# Reshaping a helical minibinder against an ESX-1 secretion-associated protein

The binder covered a long, largely helical face of an ESX-1 secretion-associated protein from Amycolatopsis, where hydrophobic side chains lay among arginines. It was a 94-residue minibinder that met this surface with two helices.

Target sequence: MTYKIDGDLDAIMRQSQMISDTVTSLQGVSQRVTGAVVEGVSASSGRWADRLGEVEGNRHGAVTGRVAPAYQEGADGLRAGHATYSEADALAASEGAKADFGIAAQL

Starting binder: SKSARKAFKKLFKDSNTALILLLPKLINISEDDDDDDDTDVKVRLKLGGPNSIARKLMDELKKDEEEVLKDLDEEDEEEEKKKEDDDDDDDDDQ

Predicted starting complex, target first:
């Protein structure tokens, strides 16, 4: 488990970044689509236009209010776990150095 | 109009396709082959597995698409029926 921090840290940070990038893409698609739907609904009339506007509002809300925040929180959690792991690794290395000193004195 | 509804059908189908292609990417990245059981259980329940938020949204999007396309087709049919009847449904009982 104890090995070069740079390699392990890079993998975790890349996974976090991949999630964030995908979330950004998802939100961008949703925003562009919502804008187009709202514009078209505003230029239209009738119950079908009202229903389409409501369905799109629900879709946009699900993407930006439920899914995107949940996955961004996951990405943030990967970063937080990564920081805790790096601190624990540094502490373990320090304790190992103390143990080696004691062994040498015994011999 | 029928032309507007045709444009909306295409827009909604294409946007759903784009969203449905992106959602599995989130699931796959979040499930990841690197299974870490020390990960926050709340995060795993939200992001991966059969109850993930992204998987649930994919199901909702497919259902909503079918309903939207049906509603738009029904509106087109009602509009065509009015033109064919050439009926001013002028309430003779006015």
């Amino acid at each position: 488990m104890t090995y070069k921090i740079d390699g392990d840290l890079d993998a975790i940070m890349r996974q976090s970044q991949m999630i964030s990038d995908t979330v950004t893409s998802l939100q961008g698609v949703s925003q562009r689509v919502t804008g187009a739907v709202v514009e078209g609904v505003s230029a239209s009339s009738g119950r079908w236009a009202d229903r389409l506007g409501e369905v799109e509002g629900n879709r946009h809300g699900a993407v930006t209010g439920r899914v995107a925040p949940a996955y961004q929180e996951g990405a943030d959690g990967l970063r937080a776990g990564h920081a805790t792991y790096s601190e624990a690794d540094a502490l373990a290395a320090s304790e190992g150095a103390k143990a080696d000193f004691g062994i040498a004195a015994q011999l | 109009s029928k032309s507007a509804r045709k444009a909306f059908k295409k827009l909604f189908k294409d946007s759903n396709t784009a969203l449905i292609l992106l959602l599995p990417k989130l699931i796959n990245i979040s499930e990841d082959d690197d299974d870490d059981d020390d990960t926050d259980v709340k995060v795993r329940l939200k992001l991966g597995g059969p109850n993930s938020i992204a998987r649930k949204l994919m199901d909702e999007l497919k259902k909503d698409e079918e309903e939207v396309l049906k509603d738009l087709d029904e509106e087109d049919e009602e509009e065509e029926k009015k033109k064919e009847d050439d009926d001013d449904d002028d309430d003779d009982d006015q």

All structures and binding verdicts here came from computation, not experiment. Each trial altered the incumbent, the best binder so far, and made several substitutions together, so individual explanations are inferences.

## Around target Ile19 and Tyr71

Trial 1 changed aspartate 33 to leucine and leucine 47 to phenylalanine. Asp33 had no steady partner, while Leu47 met target Ala70 and Tyr71. The pair was predicted to be advantageous and became the incumbent. Leu33 touched target Gln15, and Phe47 reached Ile19, Tyr71, Gly74 and Leu78, probably covering that hydrophobic patch more fully.

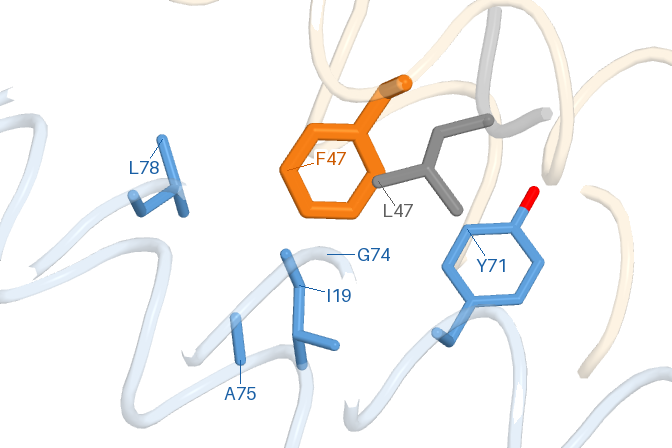
Leucine 47 to phenylalanine near target Ile19, Tyr71 and Leu78, with the old side chain gray, the new orange and target residues blue. In every panel, a dashed line is a polar contact in that particular model; a bond that most other predictions lack is treated as absent in the text.

Trial 2 substituted asparagine 16 to aspartate, leucine 26 to lysine and isoleucine 53 to valine. Asn16 had hydrogen-bonded to target Arg59, Leu26 had rested on Ile19, Thr22 and Tyr71, and Ile53 on Arg66 and Val67. A far weaker binder was expected. The pose shifted, and although Asp16 formed a salt bridge with Arg59, Lys26 and Val53 lacked steady contacts. Lost packing apparently outweighed the charge pair.

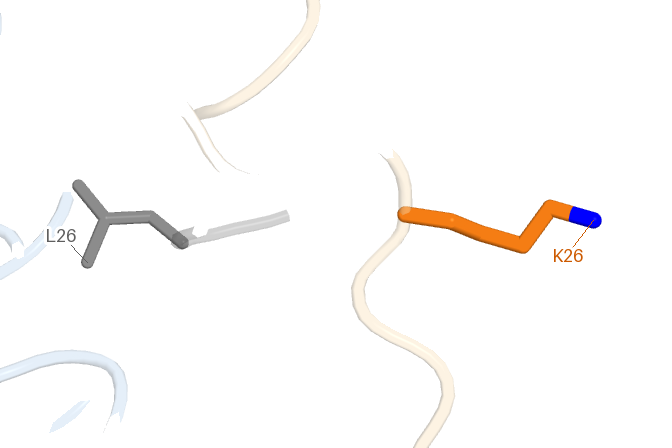
Leucine 26 to lysine, with no target residue near enough to draw.

Trial 3 took leucine 11, which grazed target Ala36 and Val37, to tryptophan, and proline 50, against target Ala70 and Tyr71, to methionine. This was predicted to be severely damaging. No reliable complex emerged, perhaps because the larger side chains lacked room.

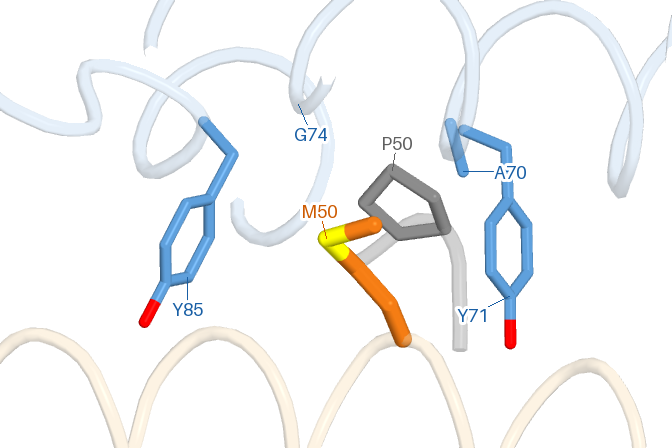
Proline 50 to methionine beside target Ala70, Tyr71, Gly74 and Tyr85.

## Along the two helices

In trial 4, alanine 18 to serine accompanied lysine 25 to proline. Ala18 had brushed target Val29, and Lys25 had touched Thr22. The variant was expected to bind far more weakly and could not be placed confidently. Proline, lacking a backbone amide hydrogen, may have disrupted the first helix.

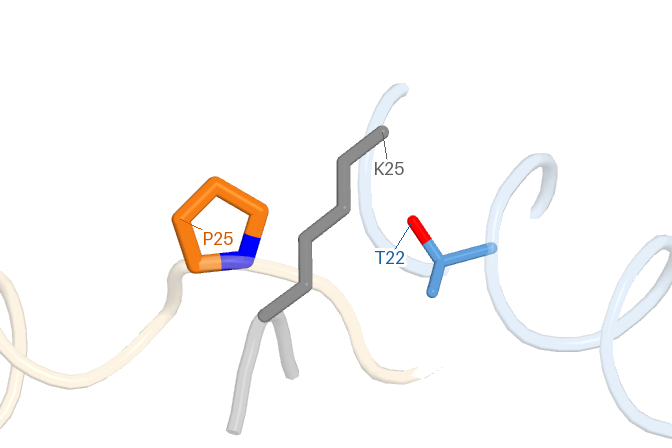
Lysine 25 to proline near target Thr22, laid onto the earlier pose.

Trial 5 combined aspartate 40 to serine with aspartate 64 to arginine. Asp40, in the loop, had skimmed target Asp8, and Asp64 had met Val55. Both were predicted to be tolerated, with essentially no change, and the incumbent stayed. Ser40 had no steady contact and Arg64 only grazed Val55, suggesting that neither aspartate was essential.

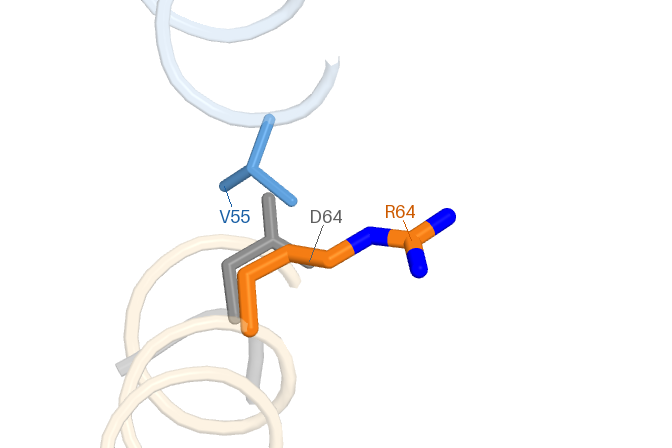
Aspartate 64 to arginine beside target Val55.

Trial 6 changed phenylalanine 8 to isoleucine, phenylalanine 12 to methionine and leucine 57 to glutamate. Phe8 had covered target Gly40, Trp48 and Leu52; Phe12, Val55 and Arg59; and Leu57, Ala62 and Val67. The set was predicted to be highly damaging, leaving no dependable pose. Disturbing these hydrophobic contacts together, one with a charge, was plausibly too much.

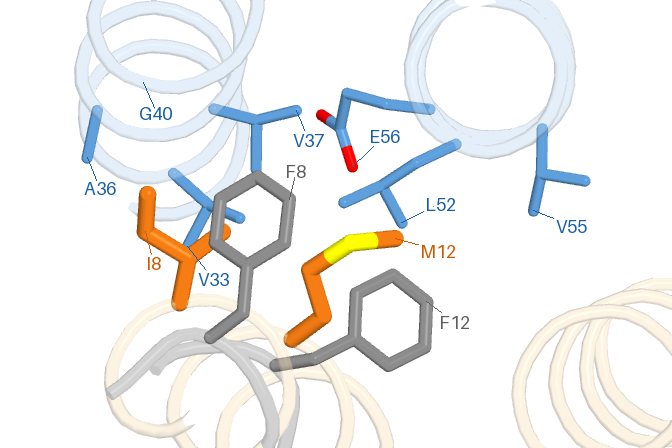
Phenylalanine 8 to isoleucine and phenylalanine 12 to methionine near target Val37, Gly40, Leu52 and Val55.

Trial 7 brought asparagine 16 to leucine, proline 50 to phenylalanine and aspartate 64 to asparagine. The old residues had engaged target Arg59, Ala70 with Tyr71, and Val55, respectively. Much weaker binding was expected, and the placement was uncertain. Leucine's side chain could not hydrogen-bond to Arg59, and phenylalanine may have crowded Tyr71.

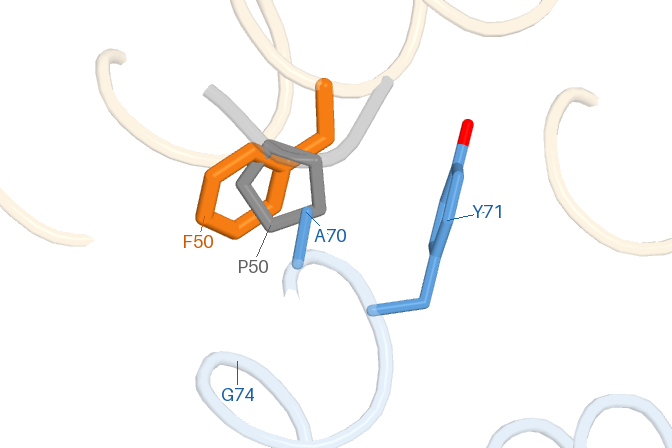
Proline 50 to phenylalanine beside target Ala70, Tyr71 and Gly74.

Trial 8 paired alanine 18 to glutamate with proline 50 to alanine, at positions that had brushed target Val29 and lain against Ala70 and Tyr71, respectively. Expected to be a stronger binder, this variant became the incumbent. Glu18 packed against Val29 and formed a salt bridge with target Arg32, a plausible source of the gain. Ala50 kept proline's contacts, including a backbone hydrogen bond to Tyr71.

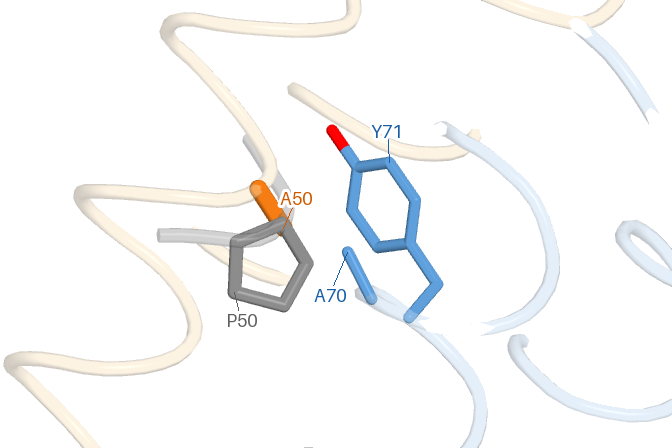
Proline 50 to alanine beside target Ala70 and Tyr71.

## The first helix and the loop

Trial 9 substituted serine 15 to glutamate, leucine 19 to isoleucine and leucine 26 to tryptophan. Ser15 had touched target Val33 and hydrogen-bonded to Arg59. Leu19 had met target Leu26, Val29, Arg59 and Val63, and binder Leu26 had met Ile19, Thr22 and Tyr71. The combination was predicted to be severely damaging. No convincing complex formed, possibly because closely fitted positions could not accept new shapes.

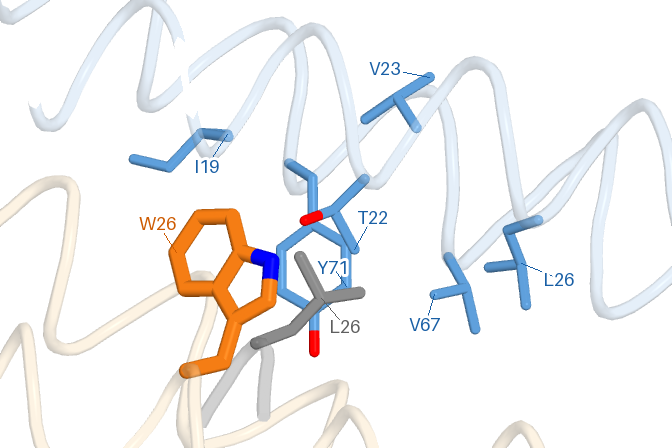
Leucine 26 to tryptophan among target Ile19, Thr22, Val23 and Tyr71.

Trial 10 repeated serine 15 to glutamate, with lysine 25 to methionine and leucine 26 to threonine. Lys25 had only grazed target Thr22, while Ser15 and Leu26 had the partners just described. A far weaker binder was expected, again without a reliable pose. Threonine may have underfilled leucine's site, though the shared glutamate could explain both trials.

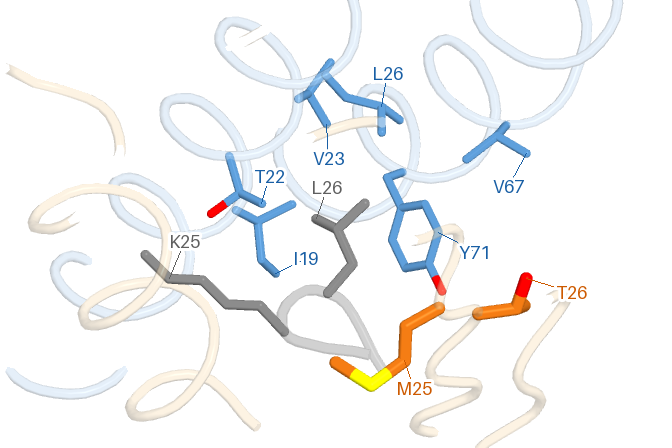
Leucine 26 to threonine and lysine 25 to methionine near target Ile19, Thr22 and Tyr71, laid onto the earlier pose.

Trial 11 changed glutamate 18 to tyrosine, threonine 39 to tryptophan and asparagine 51 to phenylalanine. Glu18 had paired with target Arg32, Thr39 had skimmed Leu78, and Asn51 had hydrogen-bonded to Tyr71. These were predicted to be strongly damaging. Trp39 reached target Ile12 and Tyr85, but Tyr18 kept only Val29 and Phe51 hardly met Tyr71. The added packing seemingly could not replace the polar bonds.

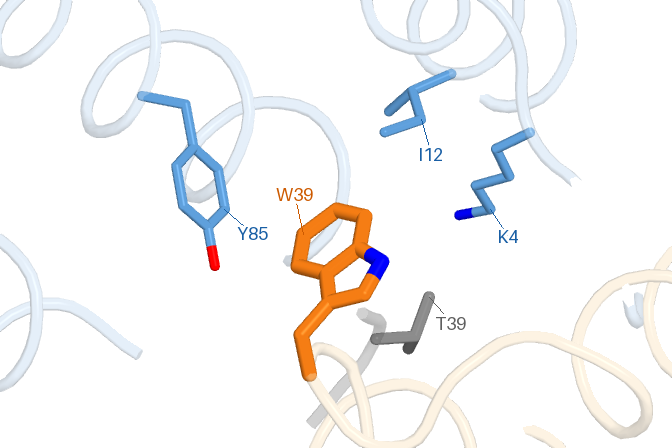
Threonine 39 to tryptophan near target Lys4, Ile12 and Tyr85.

Trial 12 took leucine 19, set among target Leu26, Val29, Arg59 and Val63, to proline, and leucine 33, against target Gln15 and Leu78, to arginine. Binding was expected to be far weaker, and the pose was unresolved. Proline probably distorted the helix, while arginine brought charge to a partly hydrophobic site.

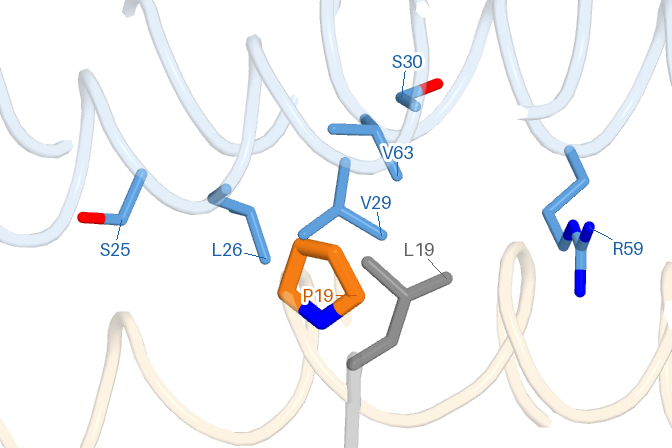
Leucine 19 to proline near target Leu26, Val29, Arg59 and Val63, laid onto the earlier pose.

Trial 13 combined arginine 5 to asparagine, leucine 26 to phenylalanine and aspartate 32 to tyrosine. Arg5 had lain on target Trp48, Leu26 on Ile19, Thr22 and Tyr71, and Asp32 had brushed Gln15. The prediction was heavily damaging. Asn5 scarcely reached Trp48, and neither aromatic residue held a steady contact, suggesting that position 26 needed leucine's shape as well as its hydrophobicity.

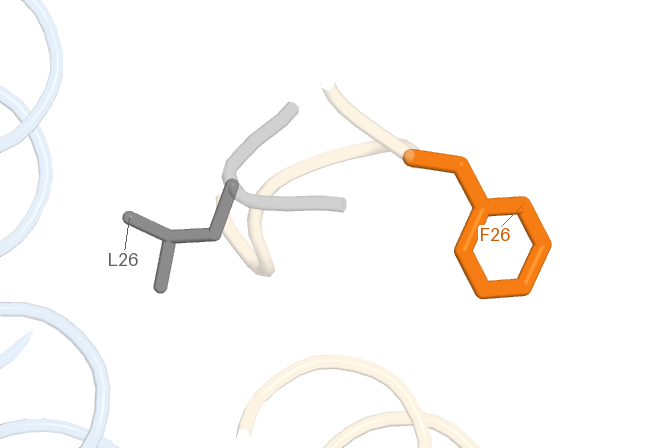
Leucine 26 to phenylalanine, with no target residue within drawing range.

## Around target Val33 and Trp48

Trial 14 joined leucine 11 to glutamine with alanine 50 to serine. Leu11 had packed against target Val33, and Ala50 against Ala70 and Tyr71. This was expected to be a much weaker binder. Ser50 preserved its contacts, whereas Gln11 only grazed target Ala36, making lost hydrophobic packing the likelier cause.

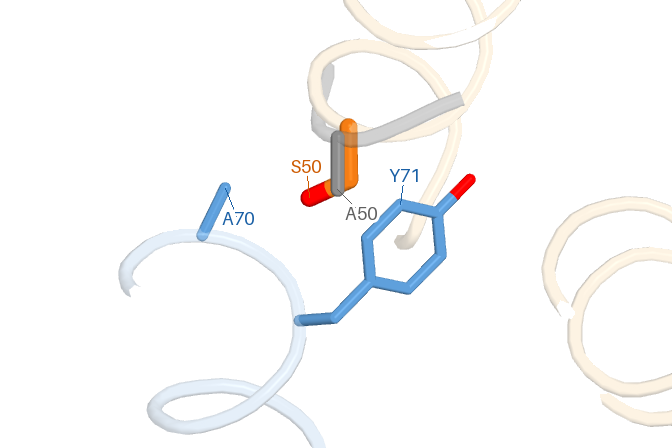
Alanine 50 to serine beside target Ala70 and Tyr71.

Trial 15 changed phenylalanine 8 to aspartate and aspartate 64 to asparagine. Phe8 had covered target Gly40, Val41, Trp48 and Leu52, and Asp64 had touched Val55. The pair was predicted to be damaging. Asp8 retained only Trp48 and Leu52, and Asn64 brushed Val55. A short, charged side chain probably suited this nonpolar hollow poorly.

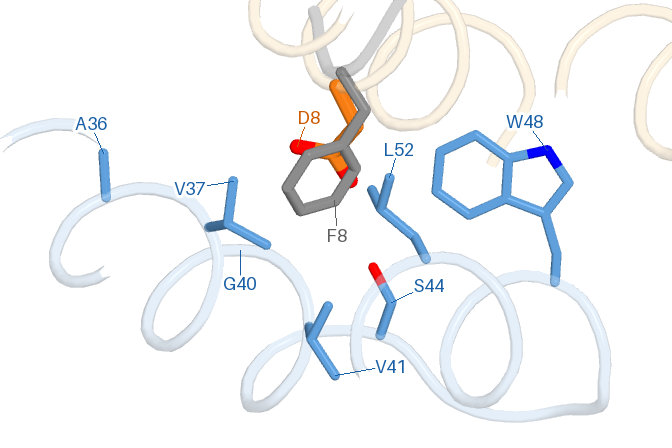
Phenylalanine 8 to aspartate among target Gly40, Val41, Trp48 and Leu52.

Trial 16 again took phenylalanine 8, in that hollow, to aspartate, now alongside aspartate 71 to tryptophan. Asp71 had formed a salt bridge with target Arg51. A weaker binder was expected. The new Asp8 touched only target Leu52, and Trp71 lay against Arg51, which also lost its bridge to binder Glu67. The repeated decline pointed toward the aspartate at position 8, without isolating it.

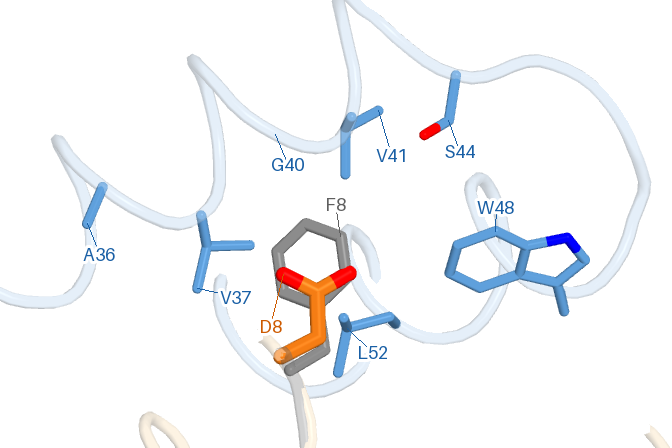
Phenylalanine 8 to aspartate near target Val37, Trp48 and Leu52.

Trial 17 substituted alanine 4 to methionine, phenylalanine 8 to methionine and aspartate 38 to lysine. Ala4 had skimmed target Ser44 and Trp48, Phe8 had filled the hollow, and Asp38 had grazed Tyr85. Predicted to be advantageous, the set became the incumbent. Met4 reached target Gly40, Met8 kept Gly40, Trp48 and Leu52, and Lys38 formed a salt bridge with target Asp8. Flexible nonpolar packing and the new charge pair may both have helped.

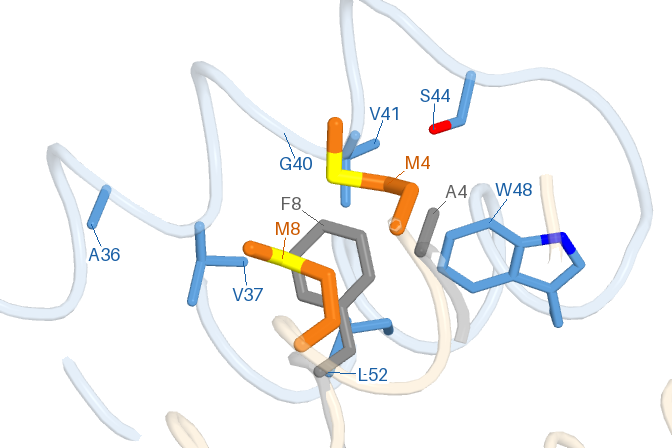
Phenylalanine 8 to methionine and alanine 4 to methionine near target Gly40, Ser44, Trp48 and Leu52.

## The whole interface

The best design carried the substitutions of trials 1, 8 and 17. It was expected to be a far stronger binder than the start, with a confidently modelled interface.

Final binder: SKSMRKAMKKLFKDSNTELILLLPKLINISEDLDDDDKTDVKVRLKFGGANSIARKLMDELKKDEEEVLKDLDEEDEEEEKKKEDDDDDDDDDQ

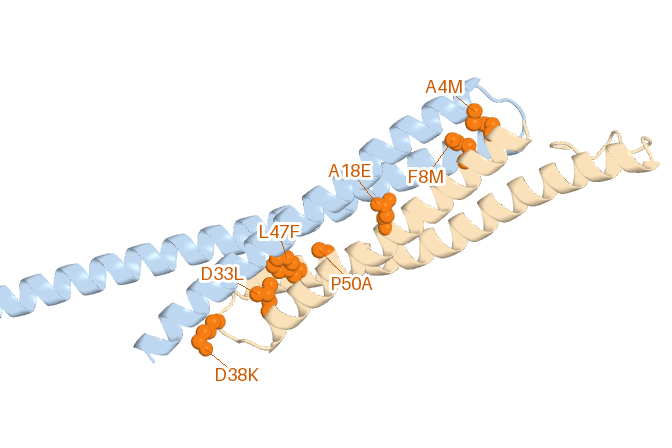
The final complex, with the target pale blue, the binder pale orange and side chains differing from the start as orange spheres.

The predictions favored a continuous hydrophobic strip on the binder. Met8 and Phe12 covered the target's Trp48–Val55 region, Leu11 met Val33 and Val37, Leu19 and Leu57 held the middle, and Leu26, Leu33 and Phe47 covered the patch around target Ile19, Tyr71 and Leu78. Position 50 did best with compact, nonpolar alanine.

They also favored matched polar partners: binder Ser15 and Asn16 for target Arg59, Asn51 for Tyr71, Glu18 for Arg32, Asp71 for Arg51 and Lys38 for Asp8. Though never tested singly, the substitutions to avoid appeared to be proline within the first helix, charged or polar residues in the hydrophobic strip, bulk at position 50, and each replacement tried for binder Leu26.